# Substitutions in an antibody Fv against a putative peptidoglycan binding domain protein from Clavibacter michiganensis

## Sequences and site

Target, possibly one domain of the full protein: MISTGTPPDVSTSNAASRHCDEHYSYHLGDDRPSDVNHFPAYEDVSIETGRCTLEKGTRGEGVATLQASLSQCYHRGLTEDGIFGTATDNVLLAVQRQIGVTVYGVYGPNTGSAMLHTGNPCRRVPADVIRE

Starting antibody Fv, heavy chain (VH) and light chain (VL): VH: DVQLQESGPSLVKPSQTLSLTCSVTGDSIESGLWSWIRKFPGNRLEYMGYVDDSGNAYYNPSLKSRISITRDTSKNQYYLDLNSVTTEDTATYYCANFPLSYWGQGTLVTVSA VL: DIVLTQSPATLSVTPGNSVSLSCRASQSISNNLHWYQQKSHESPRLLIKYASTLESGIPSRFSGSGSGTDFTLSINSVETEDFGMYFCQQSFTQLSTFGGGTKLEIK

Predicted complex (target, then binder):
């Protein structure tokens, strides 16, 4: 389903609408210490949160983390250069279509909760972890 | 521990459908990518395709008209169906997750009249 | 299709010596290159993922390097258990492909 209204990835809480400038490593459990998945994140008052966005024009570690997931889990031939340009935009739109979220070209918590994230193996990260 | 195990026939006649099951224990197939790979005589490996956590499949284009990869999450199993086999489909078939950290033991399937 | 060319086809080595195995891609695949070992009658074993990341449980004498089109698997001080076939694999595109392999054998 493609929504033509308000993009669902954009938080209605403006206080947390920032670009993801780093990554967070989510660990599956204590008995699998090497089983980790990485998602774009922002450090908000000494905690890492996935309540952030990435869009065309953004640069940095958060972009590289998104690109790693798009490349490694969706195999779309995307270079992980940390630069959210046209190539990254086109791949994100295609993945948003595939996973059934709003096709807006903006990565945010709704897309992050629905997509696979790079790790061993690629996995979805629980929505409550993303939005913590 | 994650374990994958292939099961199915070891001998299939030409023109029939090769059907294999991968049983997964120690992890859920509801997350990640779940693959089929085959190894031909002579040590050539071929990636056949995968099913993802949304139930969508990708197939090697050389097989696309003949291959189906499906899953049953309630049984924690995924499946390979390869239609219209010929002797050139004789190979050892493996199931594996991605990035292929866990492999099944492999099952030799011979296609012979 | 992205072609992976492994060289040499066969590499003879005396245990204790170090070796390097080459995998060359027909186009840039960034770091989306993985290395496997396969011994007779066994399933492939992942050694290195994403060009340089050592898989858990793999001895540290194995290492990987490279990016783009040229990739190397290095084995520092080969042990007798290391003999067998080595394969590279790319996962850059949905049509994943494997190299033809390098046989590591005792000199």
């Amino acid at each position: 389903m493609i929504s033509t209204g308000t993009p669902p990835d954009v938080s209605t809480s403006n206080a947390a609408s920032r670009h993801c400038d780093e990554h967070y490593s989510y660990h599956l459990g204590d008995d699998r210490p090497s089983d980790v998945n990485h998602f774009p994140a922002y450090e908000d008052v000494s905690i890492e949160t996935g309540r952030c966005t990435l869009e065309k024009g953004t640069r940095g570690e958060g972009v590289a983390t998104l690109q790693a997931s798009l490349s490694q889990c969706y195999h779309r031939g995307l270079t992980e250069d940390g630069i959210f340009g046209t190539a990254t935009d086109n791949v994100l739109l295609a993945v948003q279509r595939q996973i059934g979220v709003t096709v807006y070209g903006v990565y945010g918590p709704n897309t992050g909760s629905a997509m696979l994230h790079t790790g061993n193996p690629c996995r979805r990260v629980p929505a409550d972890v993303i939005r913590e | 521990d994650v374990q994958l195990q292939e099961s199915g026939p070891s001998l299939v006649k030409p023109s029939q459908t090769l059907s294999l099951t991968c049983s997964v224990t120690g992890d859920s197939i509801e997350s990640g990518l779940w693959s089929w790979i085959r190894k031909f005589p002579g040590n050539r490996l071929e990636y056949m395709g995968y099913v993802d956590d949304s139930g969508n499949a990708y197939y090697n284009p050389s097989l696309k008209s003949r291959i189906s990869i499906t899953r049953d999450t309630s049984k924690n199993q995924y499946y390979l169906d390869l239609n219209s086999v010929t002797t050139e489909d004789t190979a050892t078939y493996y199931c594996a997750n991605f990035p292929l950290s866990y492999w099944g033991q492999g099952t030799l399937v011979t296609v012979s009249a | 299709d992205i072609v992976l060319t492994q060289s040499p086809a066969t590499l003879s080595v005396t245990p204790g010596n170090s070796v390097s195995l080459s995998c060359r891609a027909s186009q840039s695949i960034s770091n989306n290159l993985h290395w496997y070992q396969q011994k007779s009658h066994e399933s492939p074993r992942l050694l290195i993922k994403y060009a340089s990341t050592l898989e858990s449980g793999i001895p540290s004498r194995f290492s990987g390097s490279g990016s783009g089109t040229d990739f190397t698997l290095s084995i520092n001080s080969v042990e007798t258990e290391d003999f067998g076939m080595y394969f590279c694999q790319q996962s850059f595109t949905q049509l994943s492909t494997f190299g033809g392999g390098t046989k590591l054998e005792i000199k």

Binder residues carry the prefix H: or L: and are numbered sequentially along each chain shown. Every structure here is a computed model, and every reported effect rests on a model's score for the interface, not on a measurement.

In the starting model, the heavy chain covers a basic, loop-rich surface. H:D27 forms salt bridges with target R32 and R123, and H:D53 forms one with target R124. H:S31 packs against R123 and hydrogen-bonds to the backbone of R124. H:L33, H:Y50 and H:F98 all pack on target H75, with H:L33 also reaching L116. H:P99 rests on target P121, and H:S101 hydrogen-bonds to N120. The light chain holds the strand-like edge at target H75 and G77 through L:S91, L:F92 and L:Q94, while L:Y50 packs on Q72. Target Q72 and Q98 lie in helices; the other target residues that pack here, from H75 to R124, lie in loops.

## 1. H:P99->D and L:Q94->E

Applied to the running best, H:P99->D with L:Q94->E is predicted to disfavor binding strongly. H:P99, in CDR-H3, packs on target P121. L:Q94, in CDR-L3, packs on target H75 and pairs with it backbone to backbone. The model finds no reliable placement for the variant, so its new contacts cannot be read. The old contacts do not explain so large a loss, and the two substitutions cannot be separated. The starting design remains the running best.

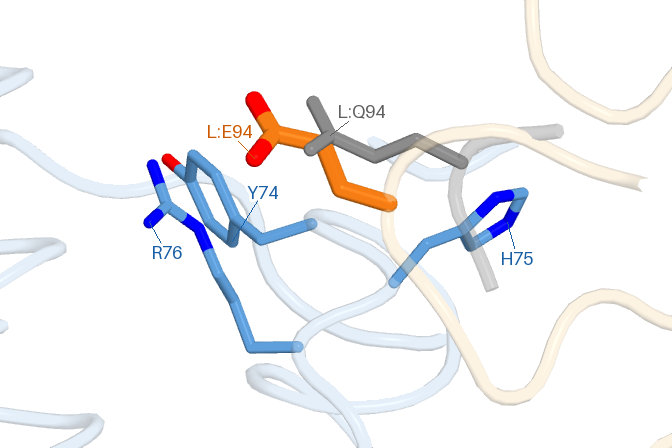
Close-up of L:Q94->E near target Y74, H75 and R76, with the old side chain gray, the new one orange and the target residues blue. These views use one predicted model apiece and draw its polar contacts as dashes; the text counts only contacts that most of the models share.

## 2. H:G32->M and L:F92->V

H:G32->M with L:F92->V is a large predicted loss for binding. H:G32, in CDR-H1, only grazes target L116, C122 and R123. L:F92, in CDR-L3, packs on target G77 and shares a backbone-backbone hydrogen bond with it. Again no trustworthy pose emerges. Valine offers less surface than phenylalanine, which may contribute, but the pair hides which change matters. The running best is unchanged.

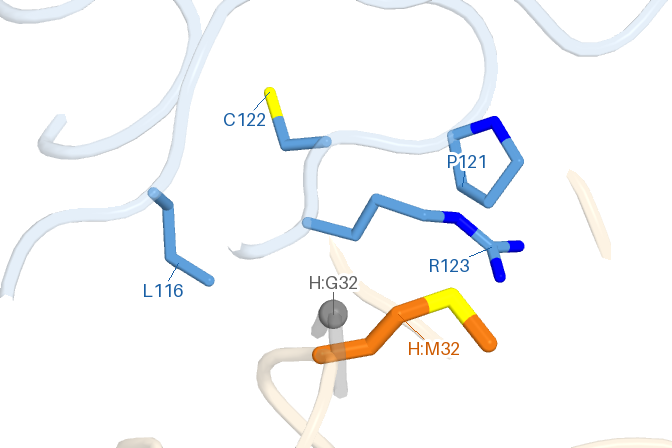
Close-up of H:G32->M near target L116, P121, C122 and R123.

## 3. L:N32->E and L:F92->I

The L:N32->E, L:F92->I variant's predicted binding to the target falls far below that of the running best. L:N32, in CDR-L1, makes slight contact with target S71 and Q72, while L:F92 packs on G77. The variant's pose is too uncertain to show what replaces these contacts. Isoleucine is nonpolar but lacks the aromatic ring, a possible cost at position 92; the effect of the new acid at L:32 is not isolated. The starting design stays in place.

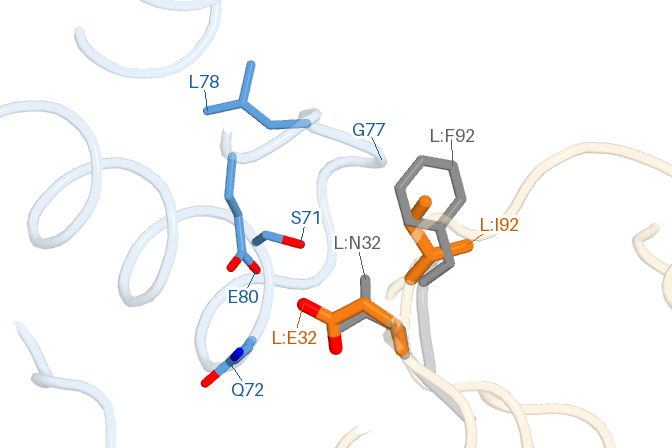
Close-up of L:F92->I and L:N32->E, laid onto the earlier design's pose, with target S71, Q72, G77, L78 and E80.

## 4. H:P99->N and L:T93->D

Here is the call for H:P99->N with L:T93->D: predicted binding is sharply down. H:P99 packs on target P121, and L:T93, in CDR-L3, lies at the fringe of H75. The model does not settle on a dependable arrangement. Both new side chains are more polar than the ones they replace, but the known contacts do not show why that should cost so much. Neither substitution is kept.

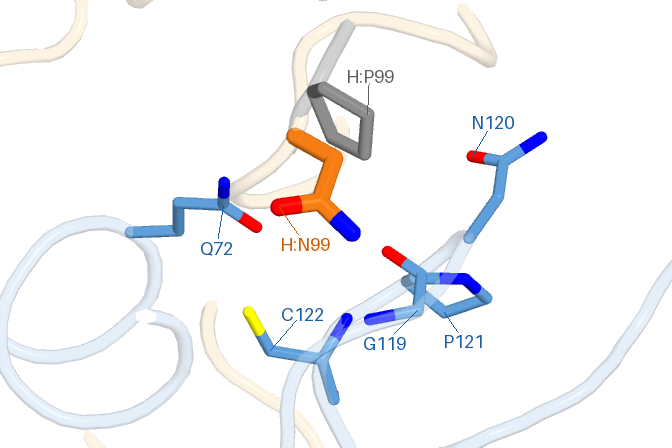
Close-up of H:P99->N, laid onto the earlier design's pose, with target Q72, G119, N120, P121 and C122.

## 5. H:D53->L and H:S101->N

Modelled in complex with the target, the variant with H:D53->L and H:S101->N is seemingly a much weaker binder. H:D53, in CDR-H2, packs on target L116 and R124 and forms a salt bridge with R124. H:S101, in CDR-H3, hydrogen-bonds to target N120. No firm pose is available for the variant. Leucine cannot form the salt bridge with R124, a plausible part of the loss, though the asparagine may also contribute. The running best does not change.

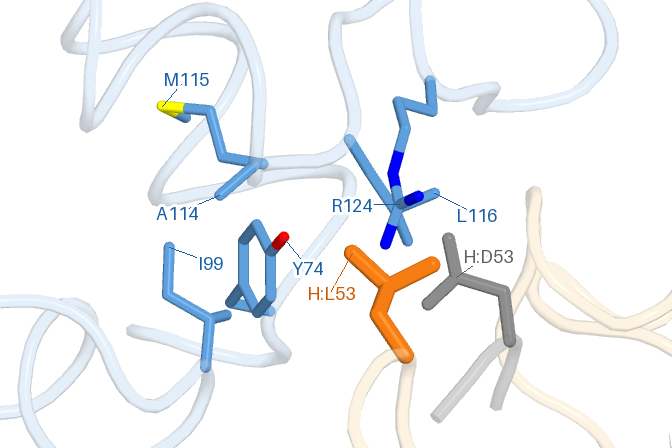
Close-up of H:D53->L near target Y74, I99, A114, M115, L116 and R124.

## 6. H:G32->M, H:S101->Y and L:F92->V

Applied to the running best, H:G32->M, H:S101->Y and L:F92->V together are predicted to be binding-neutral. This time the pose is readable. H:M32 packs on target P121 and R123, where glycine had little to offer. H:Y101 gives up the hydrogen bond to N120 and only skims S34 and D35, and L:V92 loses its lasting contact with the target. Elsewhere, H:S31 gains a backbone-backbone hydrogen bond with R124, and H:S54 gains one to the backbone of Q98, while L:S91 loses its backbone hydrogen bond to H75. The gains and losses may simply offset each other. With no predicted advantage, the variant is not carried forward.

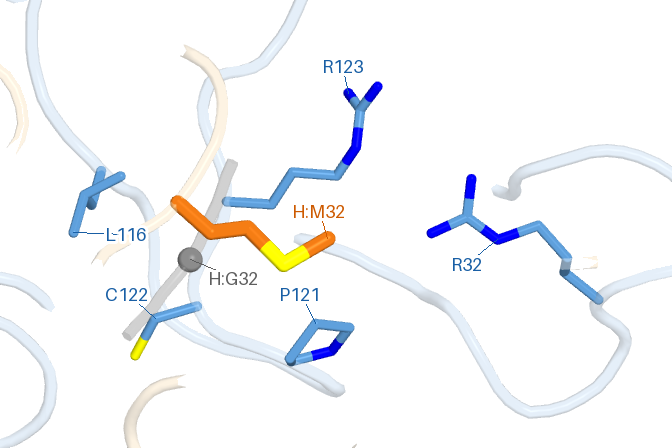
Close-up of H:G32->M near target R32, L116, P121, C122 and R123.

## 7. H:S31->L, H:F98->S and H:S101->D

H:S31->L, H:F98->S and H:S101->D together are a large predicted loss for binding. In the running best, H:S31 hydrogen-bonds to the backbone of target R124, H:F98 packs on H75, and H:S101 hydrogen-bonds to N120. The variant has no pose firm enough to interpret. Leucine cannot replace the hydrogen bond made by the serine side chain, which may be one cost among three changes. The starting design still leads.

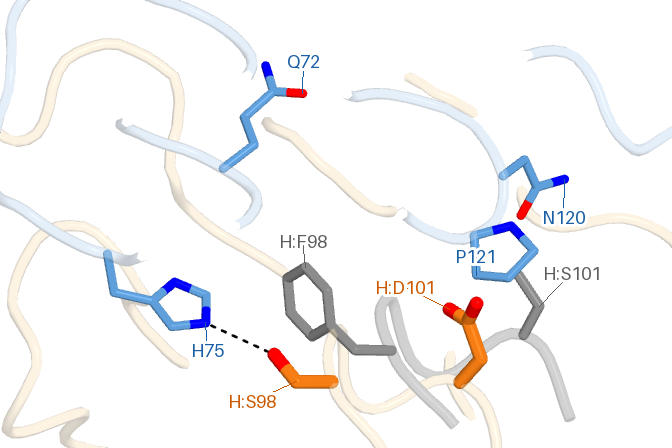
Close-up of H:F98->S and H:S101->D near target Q72, H75, N120 and P121.

## 8. H:G32->M, H:F98->N and H:P99->D

The H:G32->M, H:F98->N, H:P99->D variant's predicted binding to the target far outperforms the running best. H:M32 packs on target P121 and R123. H:N98 exchanges the packing of phenylalanine on H75 for a hydrogen bond to the same residue. H:D99 keeps the contact with P121, adds C122, and hydrogen-bonds to the backbone of C122.

The surroundings shift too. H:S31 gains a backbone-backbone hydrogen bond with R124, H:D53 gains a hydrogen bond to Y74, and H:S54 gains one to the backbone of Q98. In exchange, H:D52 loses its hydrogen bond to Q98, and H:D53 loses its packing and salt bridge with R124. Fuller contact around P121 and C122 probably helps, but the three substitutions are not separated. All three are carried forward.

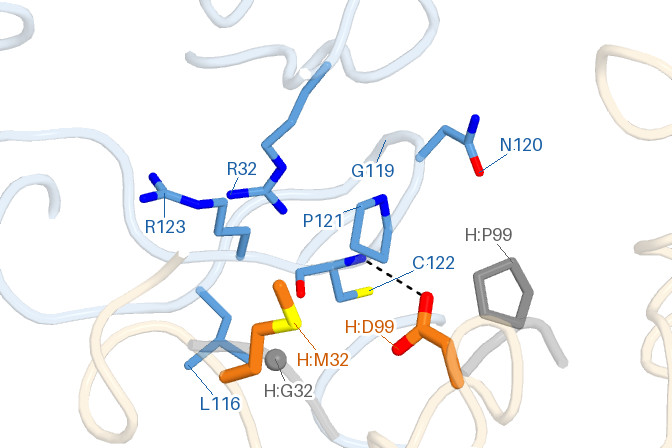
Close-up of H:G32->M and H:P99->D near target R32, L116, G119, N120, P121, C122 and R123.

## 9. H:Y102->Q and L:S56->T

Here is the call for H:Y102->Q with L:S56->T: predicted binding is sharply down. H:Y102, in CDR-H3, packs on target P121 and hydrogen-bonds to D35. L:S56, in CDR-L2, hydrogen-bonds to target S34. The model gives no reliable view of either replacement. Glutamine lacks the aromatic ring that tyrosine lays against P121, a likely cost, whereas threonine retains a hydroxyl group. The variant is set aside.

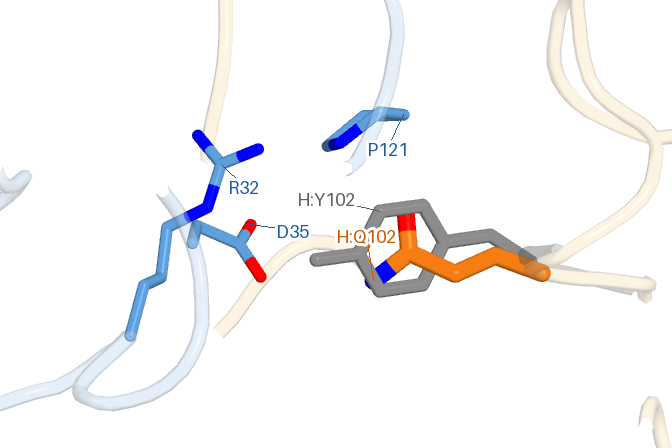
Close-up of H:Y102->Q, laid onto the earlier design's pose, with target R32, D35 and P121.

## 10. H:D27->Y, H:D99->I and L:E55->T

Modelled in complex with the target, the variant with H:D27->Y, H:D99->I and L:E55->T is seemingly a much weaker binder. H:D27, in CDR-H1, forms salt bridges with target R32 and R123. H:D99 hydrogen-bonds to the backbone of C122, and L:E55, in CDR-L2, sits at the margin of N120. The variant's pose is unresolved. The lost negative charge facing two arginines is a reasonable suspect, but the other changes may share the blame. The running best stands.

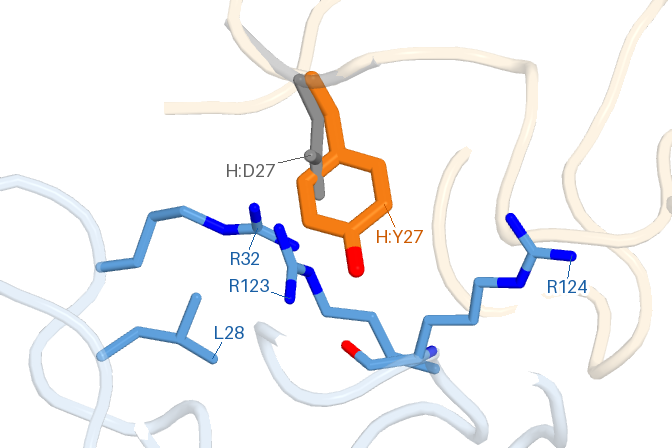
Close-up of H:D27->Y, laid onto the earlier design's pose, with target L28, R32, R123 and R124.

## 11. H:D53->M and H:D99->Y

Applied to the running best, H:D53->M with H:D99->Y is predicted to disfavor binding strongly. H:D53 now hydrogen-bonds to target Y74 and Q98 and packs on L116, while H:D99 contacts P121 and C122. The replacements have no clear modelled position. Both substitutions remove an acid that takes part in hydrogen bonding, which may explain some of the loss without showing which position dominates. Neither is retained.

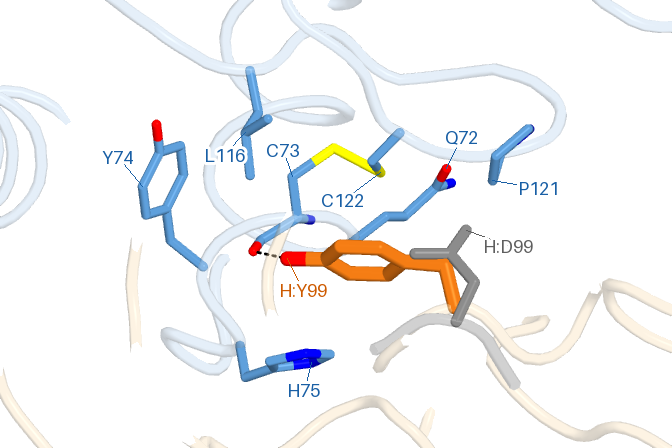
Close-up of H:D99->Y near target Q72, C73, Y74, H75, L116, P121 and C122.

## 12. H:D99->V and L:E55->L

H:D99->V with L:E55->L is a large predicted loss for binding. H:D99 packs on target P121 and C122 and hydrogen-bonds to the backbone of C122, whereas L:E55 has only peripheral contact with N120. No pose can be trusted for the variant. Valine could still offer nonpolar surface, but its side chain cannot make the hydrogen bond, a plausible cost. The effect of L:E55->L remains unknown. The running best holds.

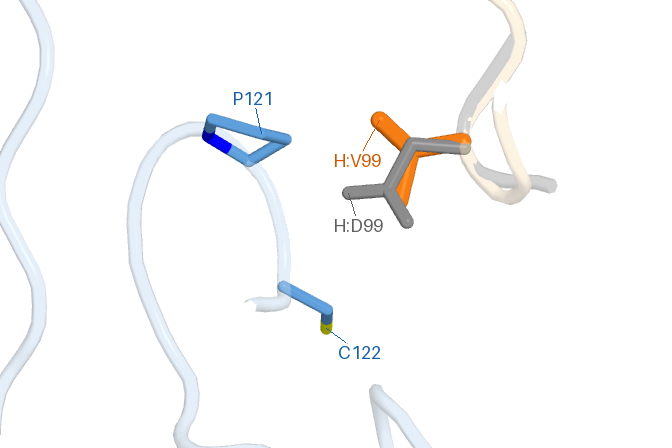
Close-up of H:D99->V, laid onto the earlier design's pose, with target P121 and C122.

## 13. H:S31->D and L:F92->W

The H:S31->D, L:F92->W variant's predicted binding to the target underperforms the running best, by a plain but not extreme margin. H:D31 forms a salt bridge with target R124 but loses the serine's packing on R123 and its backbone-backbone hydrogen bond with R124. L:W92 packs on G77 and L78 and pairs with G77 through the backbone.

H:D52 regains a hydrogen bond to Q98, H:D53 a salt bridge with R124, and L:Q94 a backbone-backbone hydrogen bond with H75. Against that, H:D53 loses Y74, H:S54 loses the backbone of Q98, and H:D99 no longer packs on P121. The contact changes alone do not explain the decline. The variant is not carried forward.

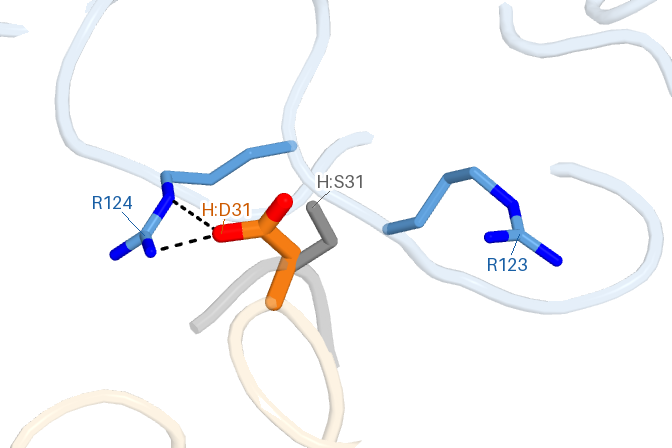
Close-up of H:S31->D near target R123 and R124.

## 14. H:D27->E and H:S101->Y

Here is the call for H:D27->E with H:S101->Y: predicted binding is up, by a plain margin. H:E27 keeps the salt bridge with target R123 but not the one with R32. H:Y101 packs on P121, which serine barely reached.

H:L33 gains packing on Y74, L:S91 packs on H75, and L:F92 pairs with G77 through the backbone. The losses are the packing of H:D53 on L116 and the hydrogen bonds from H:N98 and L:S91 to H75. The larger aromatic surface on P121 is a likely contributor, though the two substitutions are not tested apart. Both join the running best.

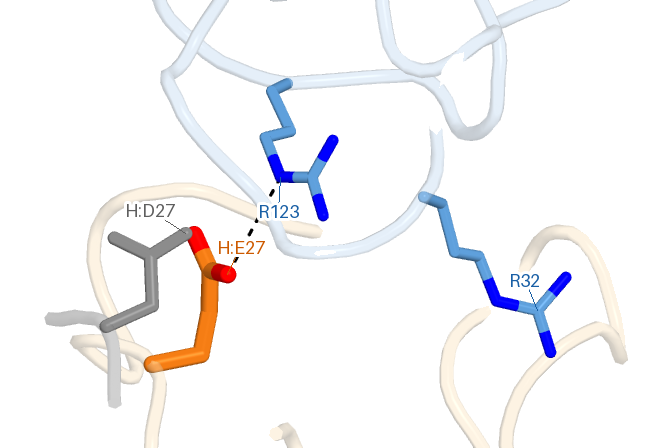
Close-up of H:D27->E near target R32 and R123.

## 15. H:N98->S, L:S91->T and L:F92->A

Modelled in complex with the target, the variant with H:N98->S, L:S91->T and L:F92->A is seemingly a weaker binder. H:S98 touches target H75 as lightly as asparagine did, and L:T91 still packs on H75. L:A92, however, loses both the packing and the backbone pairing with G77. H:Y101 gains a hydrogen bond to N120, while L:Q94 loses one to R76. Alanine's small side chain probably accounts for the missing contact at G77, but the combination leaves the overall cause open. The running best stays.

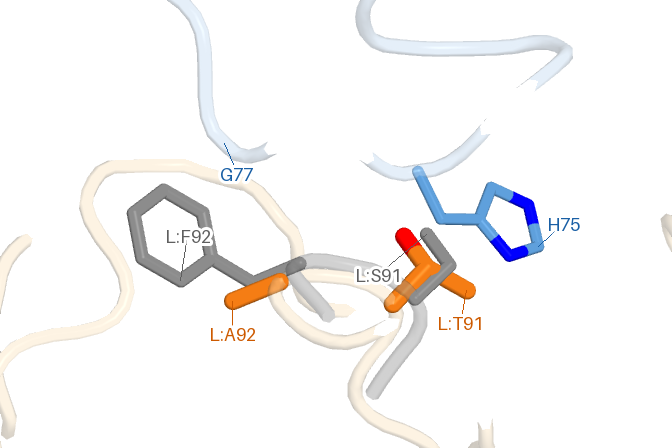
Close-up of L:F92->A and L:S91->T near target H75 and G77.

## 16. H:M32->V and L:F92->Q

Applied to the running best, H:M32->V with L:F92->Q is predicted to disfavor binding strongly. H:V32 still packs on target R123 but no longer on P121, and L:Q92 keeps no stable contact with the target. H:L33 also loses Y74, L:K49 loses its hydrogen bond to N120, and L:S91 trades packing on H75 for a backbone hydrogen bond. New hydrogen bonds from H:Y101 to S34 and from L:E55 to N120 do not compensate in the prediction. Valine's shorter side chain may explain the lost reach to P121. Neither change is kept.

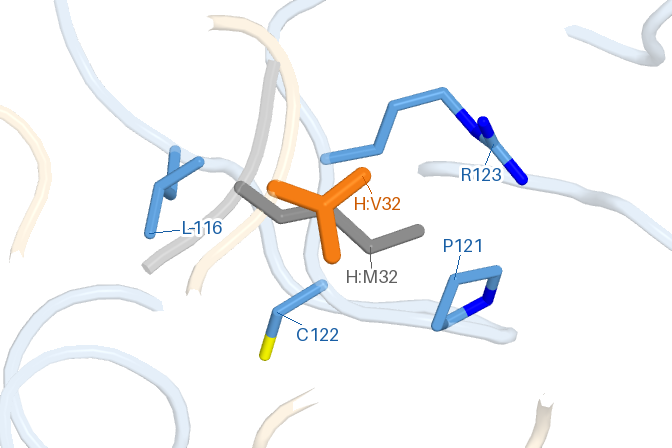
Close-up of H:M32->V near target L116, P121, C122 and R123.

## 17. H:Y102->L and L:E55->T

H:Y102->L with L:E55->T is a plain predicted loss for binding. H:Y102 packs on target P121, but H:L102 makes only glancing contact there. L:T55 loses the already slight contact with N120, and L:Q94 loses its hydrogen bond to R76. Leucine is nonpolar but has no aromatic ring, so weaker packing on P121 is a plausible cause. The running best is unchanged.

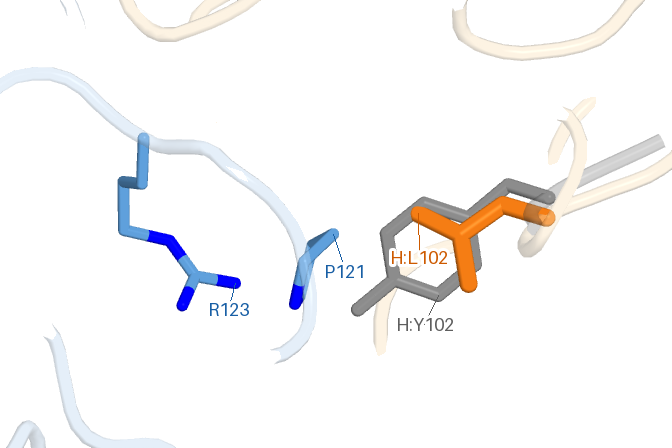
Close-up of H:Y102->L near target P121 and R123.

## Best design

The overall best is the variant from section 14. It carries H:D27->E, H:G32->M, H:F98->N, H:P99->D and H:S101->Y, with the light chain unchanged, and its predicted binding is far better than that of the starting design.

Final antibody Fv: VH: DVQLQESGPSLVKPSQTLSLTCSVTGESIESMLWSWIRKFPGNRLEYMGYVDDSGNAYYNPSLKSRISITRDTSKNQYYLDLNSVTTEDTATYYCANNDLYYWGQGTLVTVSA VL: DIVLTQSPATLSVTPGNSVSLSCRASQSISNNLHWYQQKSHESPRLLIKYASTLESGIPSRFSGSGSGTDFTLSINSVETEDFGMYFCQQSFTQLSTFGGGTKLEIK

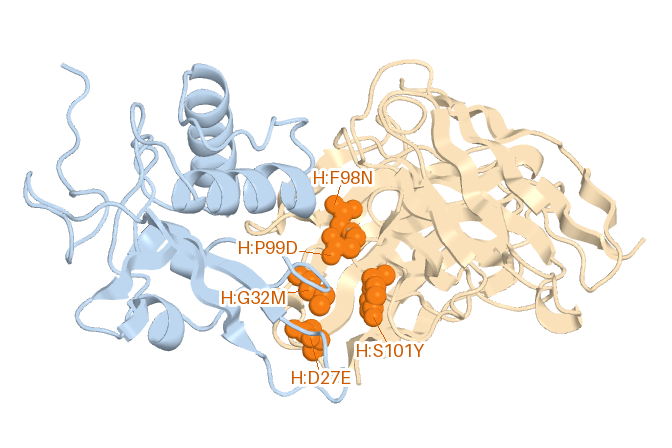
The whole final complex, with the target pale blue, the binder pale orange and the side chains that differ from the start as orange spheres.

## What this target wants from a binder

The predictions favor a heavy chain that wraps target P121 and its neighbors. Aromatic side chains suit H:101 and H:102: tyrosine packs on P121 at both, and glutamine or leucine at H:102 accompanies a loss. At H:32, methionine reaches P121 and R123, but it is no guarantee, since it also appears in a failed and a neutral combination. At H:99, aspartate gives the best result, contacting P121 and C122. It also fails once beside L:Q94->E, while asparagine, isoleucine, valine and tyrosine appear only in losing variants.

The basic patch favors acids. A carboxylate at H:27 pairs with R123, and replacing it with tyrosine coincides with a large loss. H:D53 is best left acidic, because leucine and methionine both accompany large losses, even though its partners shift between models. More charge is not always better: at H:31, serine outlasts both leucine and aspartate.

On the light chain, the predictions favor keeping L:F92 against G77 and L:Q94 near H75 and R76. No replacement at L:92 improves the prediction, and even tryptophan, which keeps the G77 contacts, belongs to a weaker variant. Things to avoid are small or polar side chains at L:92, loss of the acids at H:27, H:53 and H:99, and loss of the aromatic ring at H:102. Because every variant combines substitutions, these remain preferences to test singly, not settled rules.